Student: A tyrosine stands out on the target, ringed by hydrophobic side chains from two of the binder's helices. The target is the 2,3-diphosphoglycerate-dependent phosphoglycerate mutase from Bacillota, and the binder is a 63-residue minibinder.

Target sequence: MRLYLARHGESEGNVKRLFYGVTDLALTDRGREQARELGEKLAGIHIERCLASPLSRAAETARLALAGRDVPLELCDGLKEQHMGDFENKDYARLLEEFPEQVTGMLEDWSLFPPPGGESYEQVYERTGAVIRSVLERGEDTLIVGHNGALATIFVRLLDMQPKAVNHIWLLHGCYSSIVIGSGMTRLEYFNR

Starting design: SRERRRRRREAVIDYILDNDDGFIDLAEPLKWFNDNFSDVDEEDIEDVKVIVALVSFFDFFDS

Predicted starting complex, target first:
Amino acid sequence: MRLYLARHGESEGNVKRLFYGVTDLALTDRGREQARELGEKLAGIHIERCLASPLSRAAETARLALAGRDVPLELCDGLKEQHMGDFENKDYARLLEEFPEQVTGMLEDWSLFPPPGGESYEQVYERTGAVIRSVLERGEDTLIVGHNGALATIFVRLLDMQPKAVNHIWLLHGCYSSIVIGSGMTRLEYFNR
Amino acid sequence: SRERRRRRREAVIDYILDNDDGFIDLAEPLKWFNDNFSDVDEEDIEDVKVIVALVSFFDFFDS
Repeated sequence: MRLYLARHGESEGNVKRLFYGVTDLALTDRGREQARELGEKLAGIHIERCLASPLSRAAETARLALAGRDVPLELCDGLKEQHMGDFENKDYARLLEEFPEQVTGMLEDWSLFPPPGGESYEQVYERTGAVIRSVLERGEDTLIVGHNGALATIFVRLLDMQPKAVNHIWLLHGCYSSIVIGSGMTRLEYFNR
Repeated sequence: SRERRRRRREAVIDYILDNDDGFIDLAEPLKWFNDNFSDVDEEDIEDVKVIVALVSFFDFFDS
């Protein structure tokens, strides 16, 4: 089977100078165009179902990318971005003043230093893992639309990476990645196509 | 001082975000910082590096 992974298009959070995770920010006009570009790249690829984060930026990306296709779309809470707790909607100077050790630790190894009042890496890894287990049990060619942090945990799981690798997986807007799964072998086929 | 450091951090954050076109180079913020403040010490330089990394991380994490 093939698993296709796509980050949502550009969101309004990019222009607000704020830190966020689960805050429900909409796509920009550029973000909608990126979602349509993703759809053009996915045209002619066999996709039996789509799972998307229920956050509007991801859900709308999925709808735009699959517009005119007969692909069932399911919204899945397990695909939400990390809850950033006390970091949600904070500006960068405030974060550095209030949480200097947490910020520097997160930049070094995101998997070890969760934001206060938010989700740990392990919690995100486990809930995305439950989604992936369900996808693998069905064996259908599946598109997953979500967020860079949450989707990076899927790469770590499927490719047997160390947890710190989440800091090194950058998914570009308007691109997809593909992982081939079968016969005891798992391979990254495309990254940011 | 704490107030001096906070003011300098806020200033360099504003500079970086006003000049962020999707690529953040450390050299330009450091040059700007040195051009705009006197008595730049190792703590100031480290703050600029952390801020560049933080903004780059959240451009990447922009979820």

Tutor: That is the target's Tyr92. Every structure here, and every gain, loss or tie, is a computed estimate rather than a measurement. We compare each variant with the working design, the best so far.

Student: What does L17F+F57Q+D59G do?

Tutor: Binder Leu17 lies against target Arg17 and Tyr92, Phe57 against Met106 and Leu107, and Asp59 grazes Arg7. The variant comes out ahead in the prediction and becomes the working design. Phe17 keeps the same partners, Gln57 meets target Trp110, and the backbones of binder Phe58 and Gly59 hydrogen-bond to Tyr92. Glycine may ease the turn out of helix 3, though no swap is isolated.

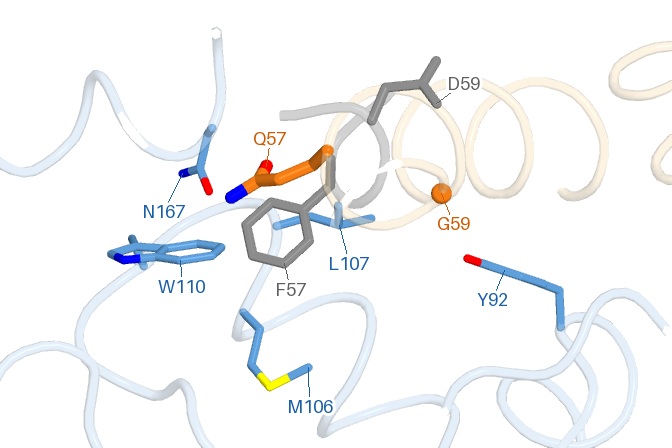
F57Q+D59G near target Tyr92, Leu107 and Trp110, with the old binder overlaid on the new pose, old side chains gray, new ones orange and target residues blue. These views use one predicted model apiece and draw its polar contacts as dashes; the text follows the consensus of the predictions, so the two can differ.

Student: And F17I+I51V+A53V+F60L?

Tutor: Binder Phe17 touches target Arg17 and Tyr92, Ile51 touches Leu96, Ala53 Leu107, and Phe60 Trp170. The modelled interaction gets weaker. No reliable pose emerges, so I can only suggest that losing two aromatic rings leaves too little surface buried.

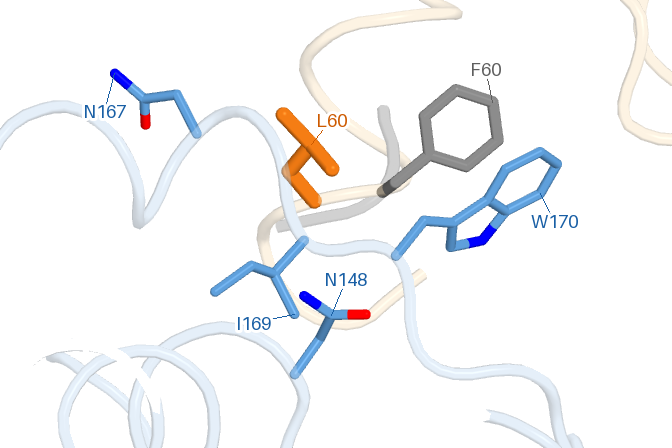
F60L beside target Asn148, Ile169 and Trp170.

Student: What about D18W+A53Y+G59W+F60Q?

Tutor: Binder Asp18 forms a salt bridge with target Arg17, and Gly59's backbone bonds to Tyr92, while Ala53 and Phe60 rest on Leu107 and Trp170. This is a predicted loss, with the binder's placement uncertain. The added rings may crowd the interface, or the lost charge and phenylalanine may matter.

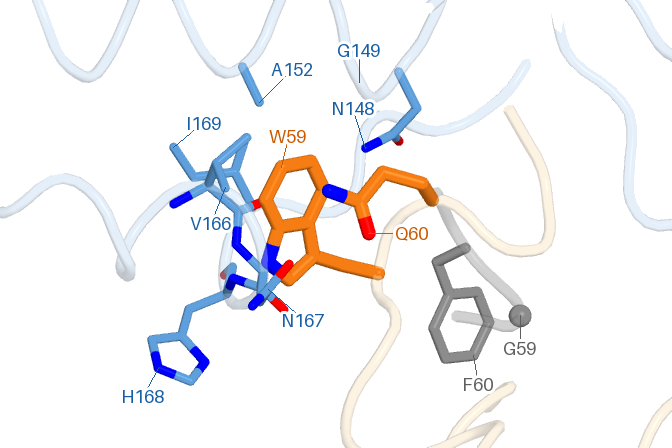
F60Q+G59W, overlaid on the earlier design's pose, near target Asn148, Asn167 and Ile169.

Student: How does R2E+D18N+G59M fare?

Tutor: Binder Arg2 and Asp18 pair with target Glu97 and Arg17, and Gly59 bonds to Tyr92. The prediction is about level, so the working design stays. Glu2 now faces a like charge, Asn18 hydrogen-bonds to Arg17, and Met59 only brushes Tyr92. A new contact between binder Leu54 and target Phe19 may compensate, or those salt bridges may contribute little.

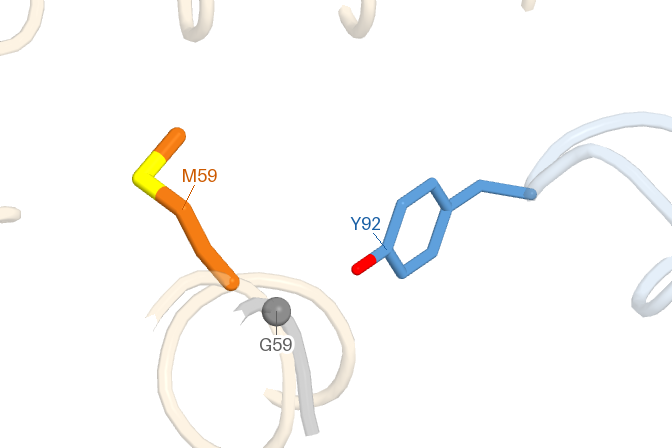
G59M next to target Tyr92.

Student: What happens with D21E+F58L?

Tutor: Binder Asp21, in a loop, skims target Trp170. Phe58, on helix 3, nestles among target Phe19, Trp110 and Phe113, its backbone bonded to Tyr92. The pair is computed to be unfavorable and yields no trustworthy pose. Leucine plausibly fills that aromatic pocket less well, though D21E may share the blame.

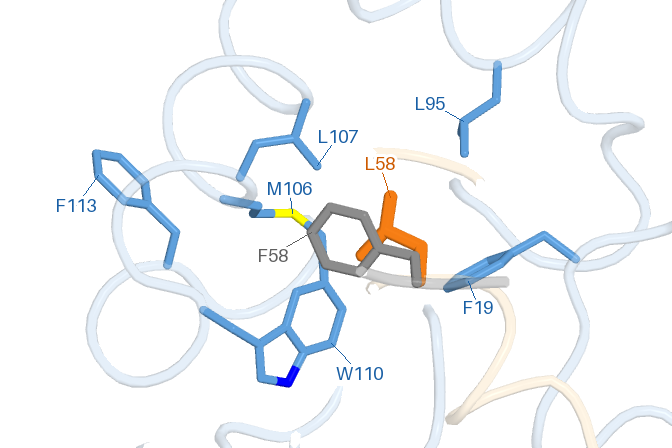
F58L among target Phe19, Trp110 and Phe113.

Student: And R6A+R9L+G22S+D62S?

Tutor: Binder Arg6 pairs with target Glu97, Arg9 leans on Leu96, Gly22 grazes Trp170, and Asp62 touches Tyr20 near the like-charged Glu81. The computed result is roughly a tie, and nothing is kept. Ala6 and Ser22 make no lasting contact, while Leu9 retains Leu96. Ser62 touches target Phe19 and hydrogen-bonds to Tyr20 and Tyr92, but binder Phe58 loses its bond to Tyr92, so the changes may cancel.

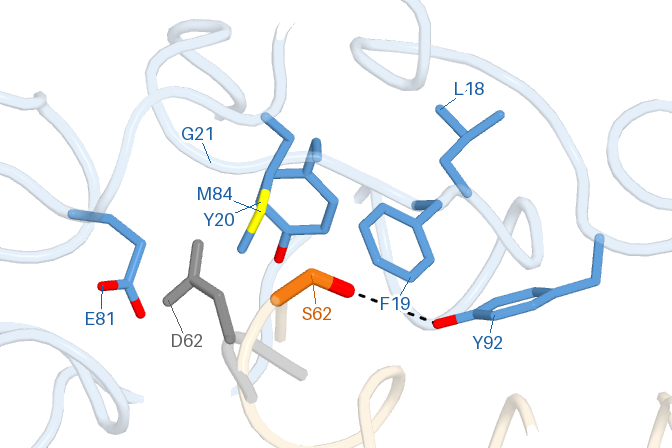
D62S with target Phe19, Tyr20, Glu81 and Tyr92.

Student: What comes of R2G+L54K+F58R?

Tutor: Binder Arg2 pairs with target Glu97, Leu54 sits against Tyr92, Leu96 and Val103, and Phe58 occupies the aromatic pocket. This variant is expected to be a far weaker binder. It has no dependable pose, but burying two positive charges among hydrophobic residues is a likely cause.

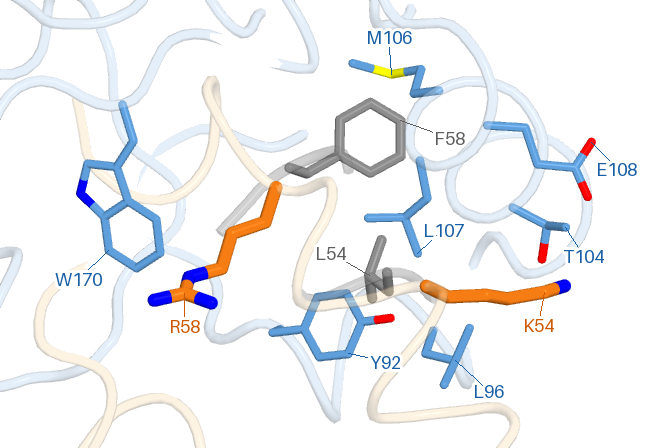
F58R+L54K near target Tyr92, Leu96, Met106 and Leu107.

Student: How about A27E+F61K+D62N?

Tutor: Binder Ala27, on helix 2, has no steady partner. In the tail, Phe61 makes a backbone hydrogen bond with target Gly149, and Asp62 lies by Tyr20 and Glu81. This is a predicted gain, and all three swaps carry forward. Glu27 stays off the target, Lys61 lies along its Asn148, Asn167 and Trp170, and Asn62 makes backbone hydrogen bonds to its Arg7 and Asn14. Binder Ser63 also bonds to target His8. Removing the acid near Glu81 may let the tail settle, outweighing the lost backbone bonds to Tyr92.

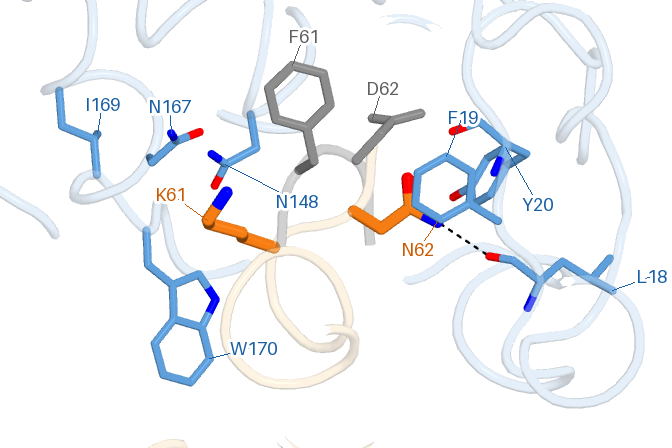
D62N+F61K with target Tyr20, Asn148, Asn167 and Trp170.

Student: What does R9M+V50I+S63G change?

Tutor: Binder Arg9 touches target Leu96, and Val50 touches Thr104. The terminal Ser63 rests on target Tyr20 and bonds to Arg7, His8 and Arg57. The modelled interaction gets stronger, giving a new working design. Met9 hardly reaches target Ala93, Ile50 adds Leu96, and Gly63's backbone bonds to His8, Arg57, His147 and Tyr20. Dropping the side chain may help the terminus fit this polar pocket, though Ile50 could contribute too.

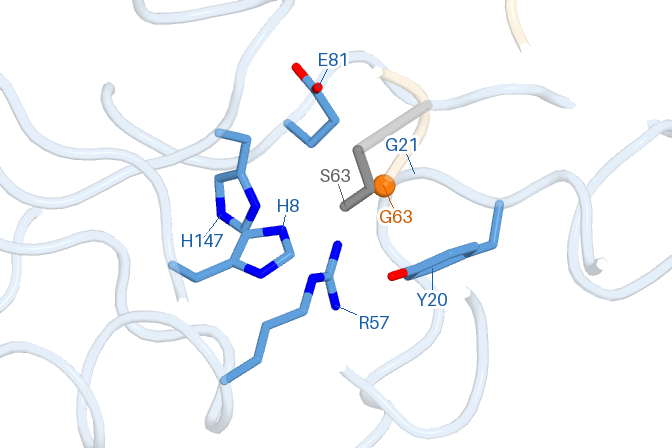
S63G among target His8, Tyr20, Arg57 and His147.

Student: And V12A+D21E?

Tutor: Binder Val12 has no stable target contact, and Asp21 just skims target Trp170. The variant comes out behind in the prediction. Neither new residue holds the target, so their contacts don't explain it. Elsewhere, binder Ile13 loses target Arg17 and Gly63 loses its bond to Tyr20, suggesting an indirect effect.

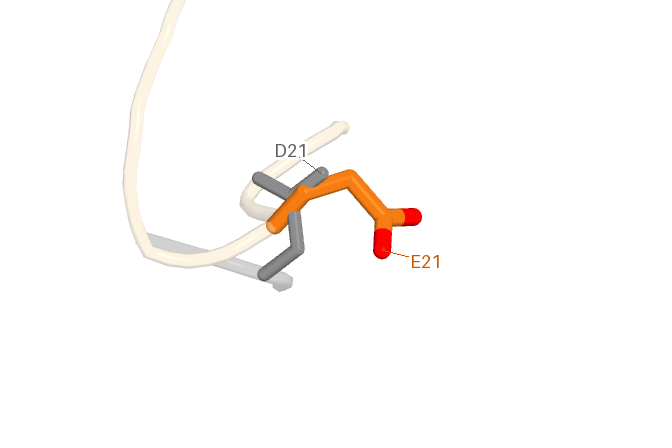
D21E, with no target residue close enough to draw.

Student: What about R6P+L54F+F60H?

Tutor: Binder Arg6 pairs with target Glu97 near Arg94, and Leu54 touches Tyr92, Val103 and Leu107. Phe60 lies on target Trp170, with backbone bonds to it and Arg7. The set is computed to be unfavorable. Phe54 reaches further, adding Phe19, Leu95 and Met106, but His60 loses the bond to Trp170, and Pro6 gives up the salt bridge. Proline may also distort helix 1, so the cause remains open.

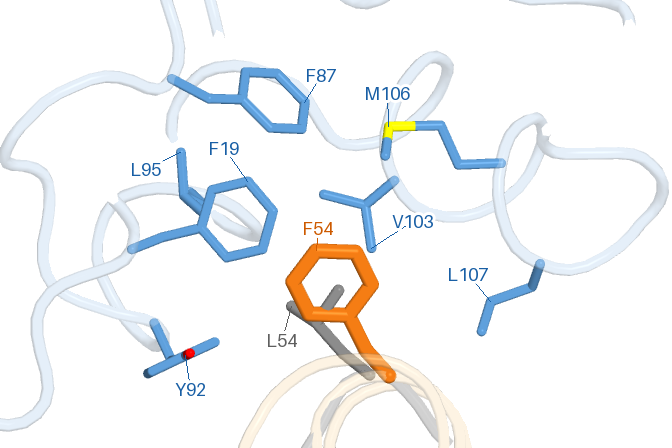
L54F amid target Phe19, Tyr92, Val103 and Leu107.

Student: How does I13V+I51L do?

Tutor: Binder Ile13, on helix 1, contacts target Arg17, Tyr92 and Ala93, while Ile51, on helix 3, contacts Tyr92 and Leu96. The variant is expected to be a stronger binder, and both swaps stay. Val13 keeps only Tyr92, and Leu51 keeps both partners. The contacts offer no clear explanation, though the new shapes may fit around the tyrosine with less strain.

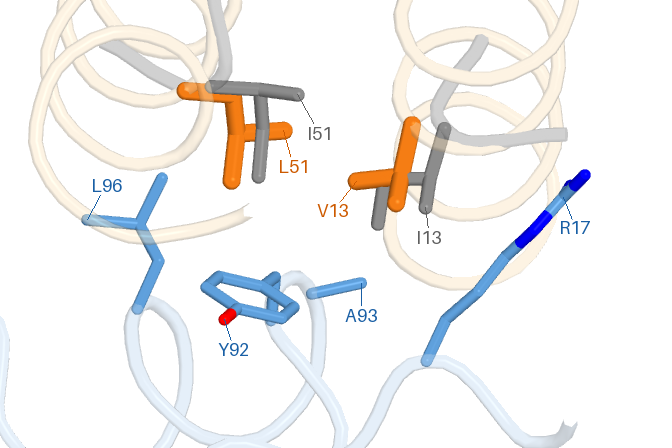
I51L+I13V around target Arg17, Tyr92, Ala93 and Leu96.

Student: And V12A+P29V+N34R+A53K?

Tutor: Of these binder residues, only Ala53 steadily touches the target, at Leu107. The combination is computed to be favorable and becomes the working design. Lys53 keeps that contact, presumably through its hydrocarbon stretch, and the others remain off the interface. Binder Val13 gains target Ala93 and Lys61 bonds to Asn167's backbone, perhaps through a subtle repositioning. V12A has now appeared in both a loss and a gain, so its own effect is unclear.

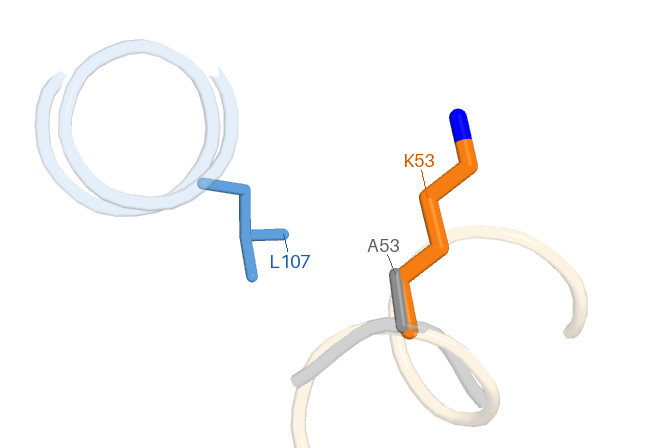
A53K beside target Leu107.

Student: What does R5Y+D39G+E42D do?

Tutor: Binder Arg5, Asp39 and Glu42 have no regular target partners. The prediction is essentially unchanged, and the working design stands. The replacements find no partners either, which probably explains the tie.

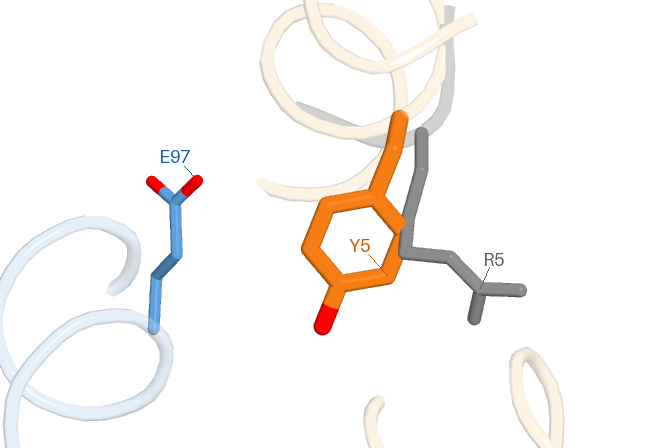
R5Y with target Glu97.

Student: And M9W+V13T+K61R?

Tutor: Binder Met9 grazes target Ala93, and Val13 touches Tyr92 and Ala93. Lys61 lies on target Asn148 and Trp170, bonding to Arg7 and Asn167. This is a large predicted loss. Trp9 spreads over Ala93, Leu96 and Glu97, but Thr13 scarcely reaches its partners, and Arg61 loses Trp170 and both bonds. A hydroxyl may suit the hydrophobic patch poorly, and arginine's broad tip may not fit where lysine does.

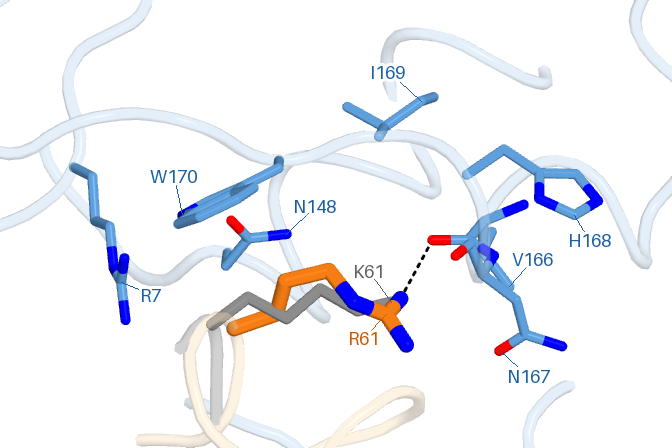
K61R near target Arg7, Asn148, Asn167 and Trp170.

Student: Which design is best overall?

Tutor: The working design reached with V12A+P29V+N34R+A53K. It comes out far ahead of the start in the prediction, with a confidently modelled interface.

Final design: SRERRRRRMEAAVDYIFDNDDGFIDLEEVLKWFRDNFSDVDEEDIEDVKILVKLVSQFGFKNG

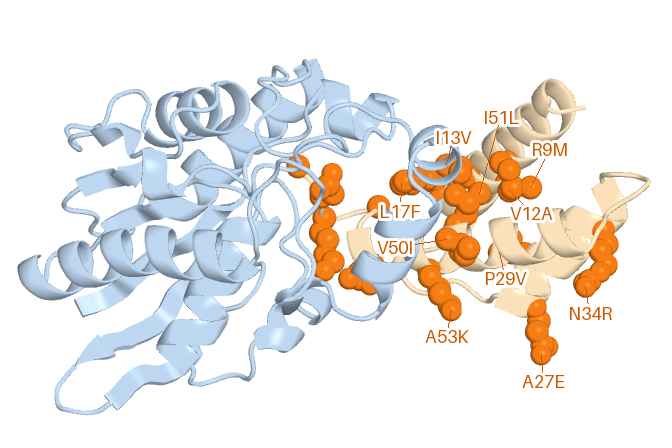
The whole final complex, with the target pale blue, the binder pale orange and side chains that differ from the start as orange spheres.

Student: So what does this target want from a binder?

Tutor: The predictions favor a hydrophobic cradle for target Tyr92 and Leu96, built from binder Val13, Phe17, Ile50, Leu51, Leu54 and Val55. They favor phenylalanine at binder position 58, against target Phe19 and Trp110, and at 60, against Trp170. Binder Asp14 and Asp18 pair with target Arg17, though a variant with Asn18 holds level. The preferred tail has Lys61 beside target Asn148 and Trp170, a neutral Asn62, and a tiny Gly63 offering its backbone to target His8, Arg57 and His147.

The swaps come in groups, so single assignments are inferences. Still, the predictions argue against charges at binder positions 54 and 58, replacing Phe58 or Phe60, and combining a polar residue at 13 with tryptophan at 9 and arginine at 61.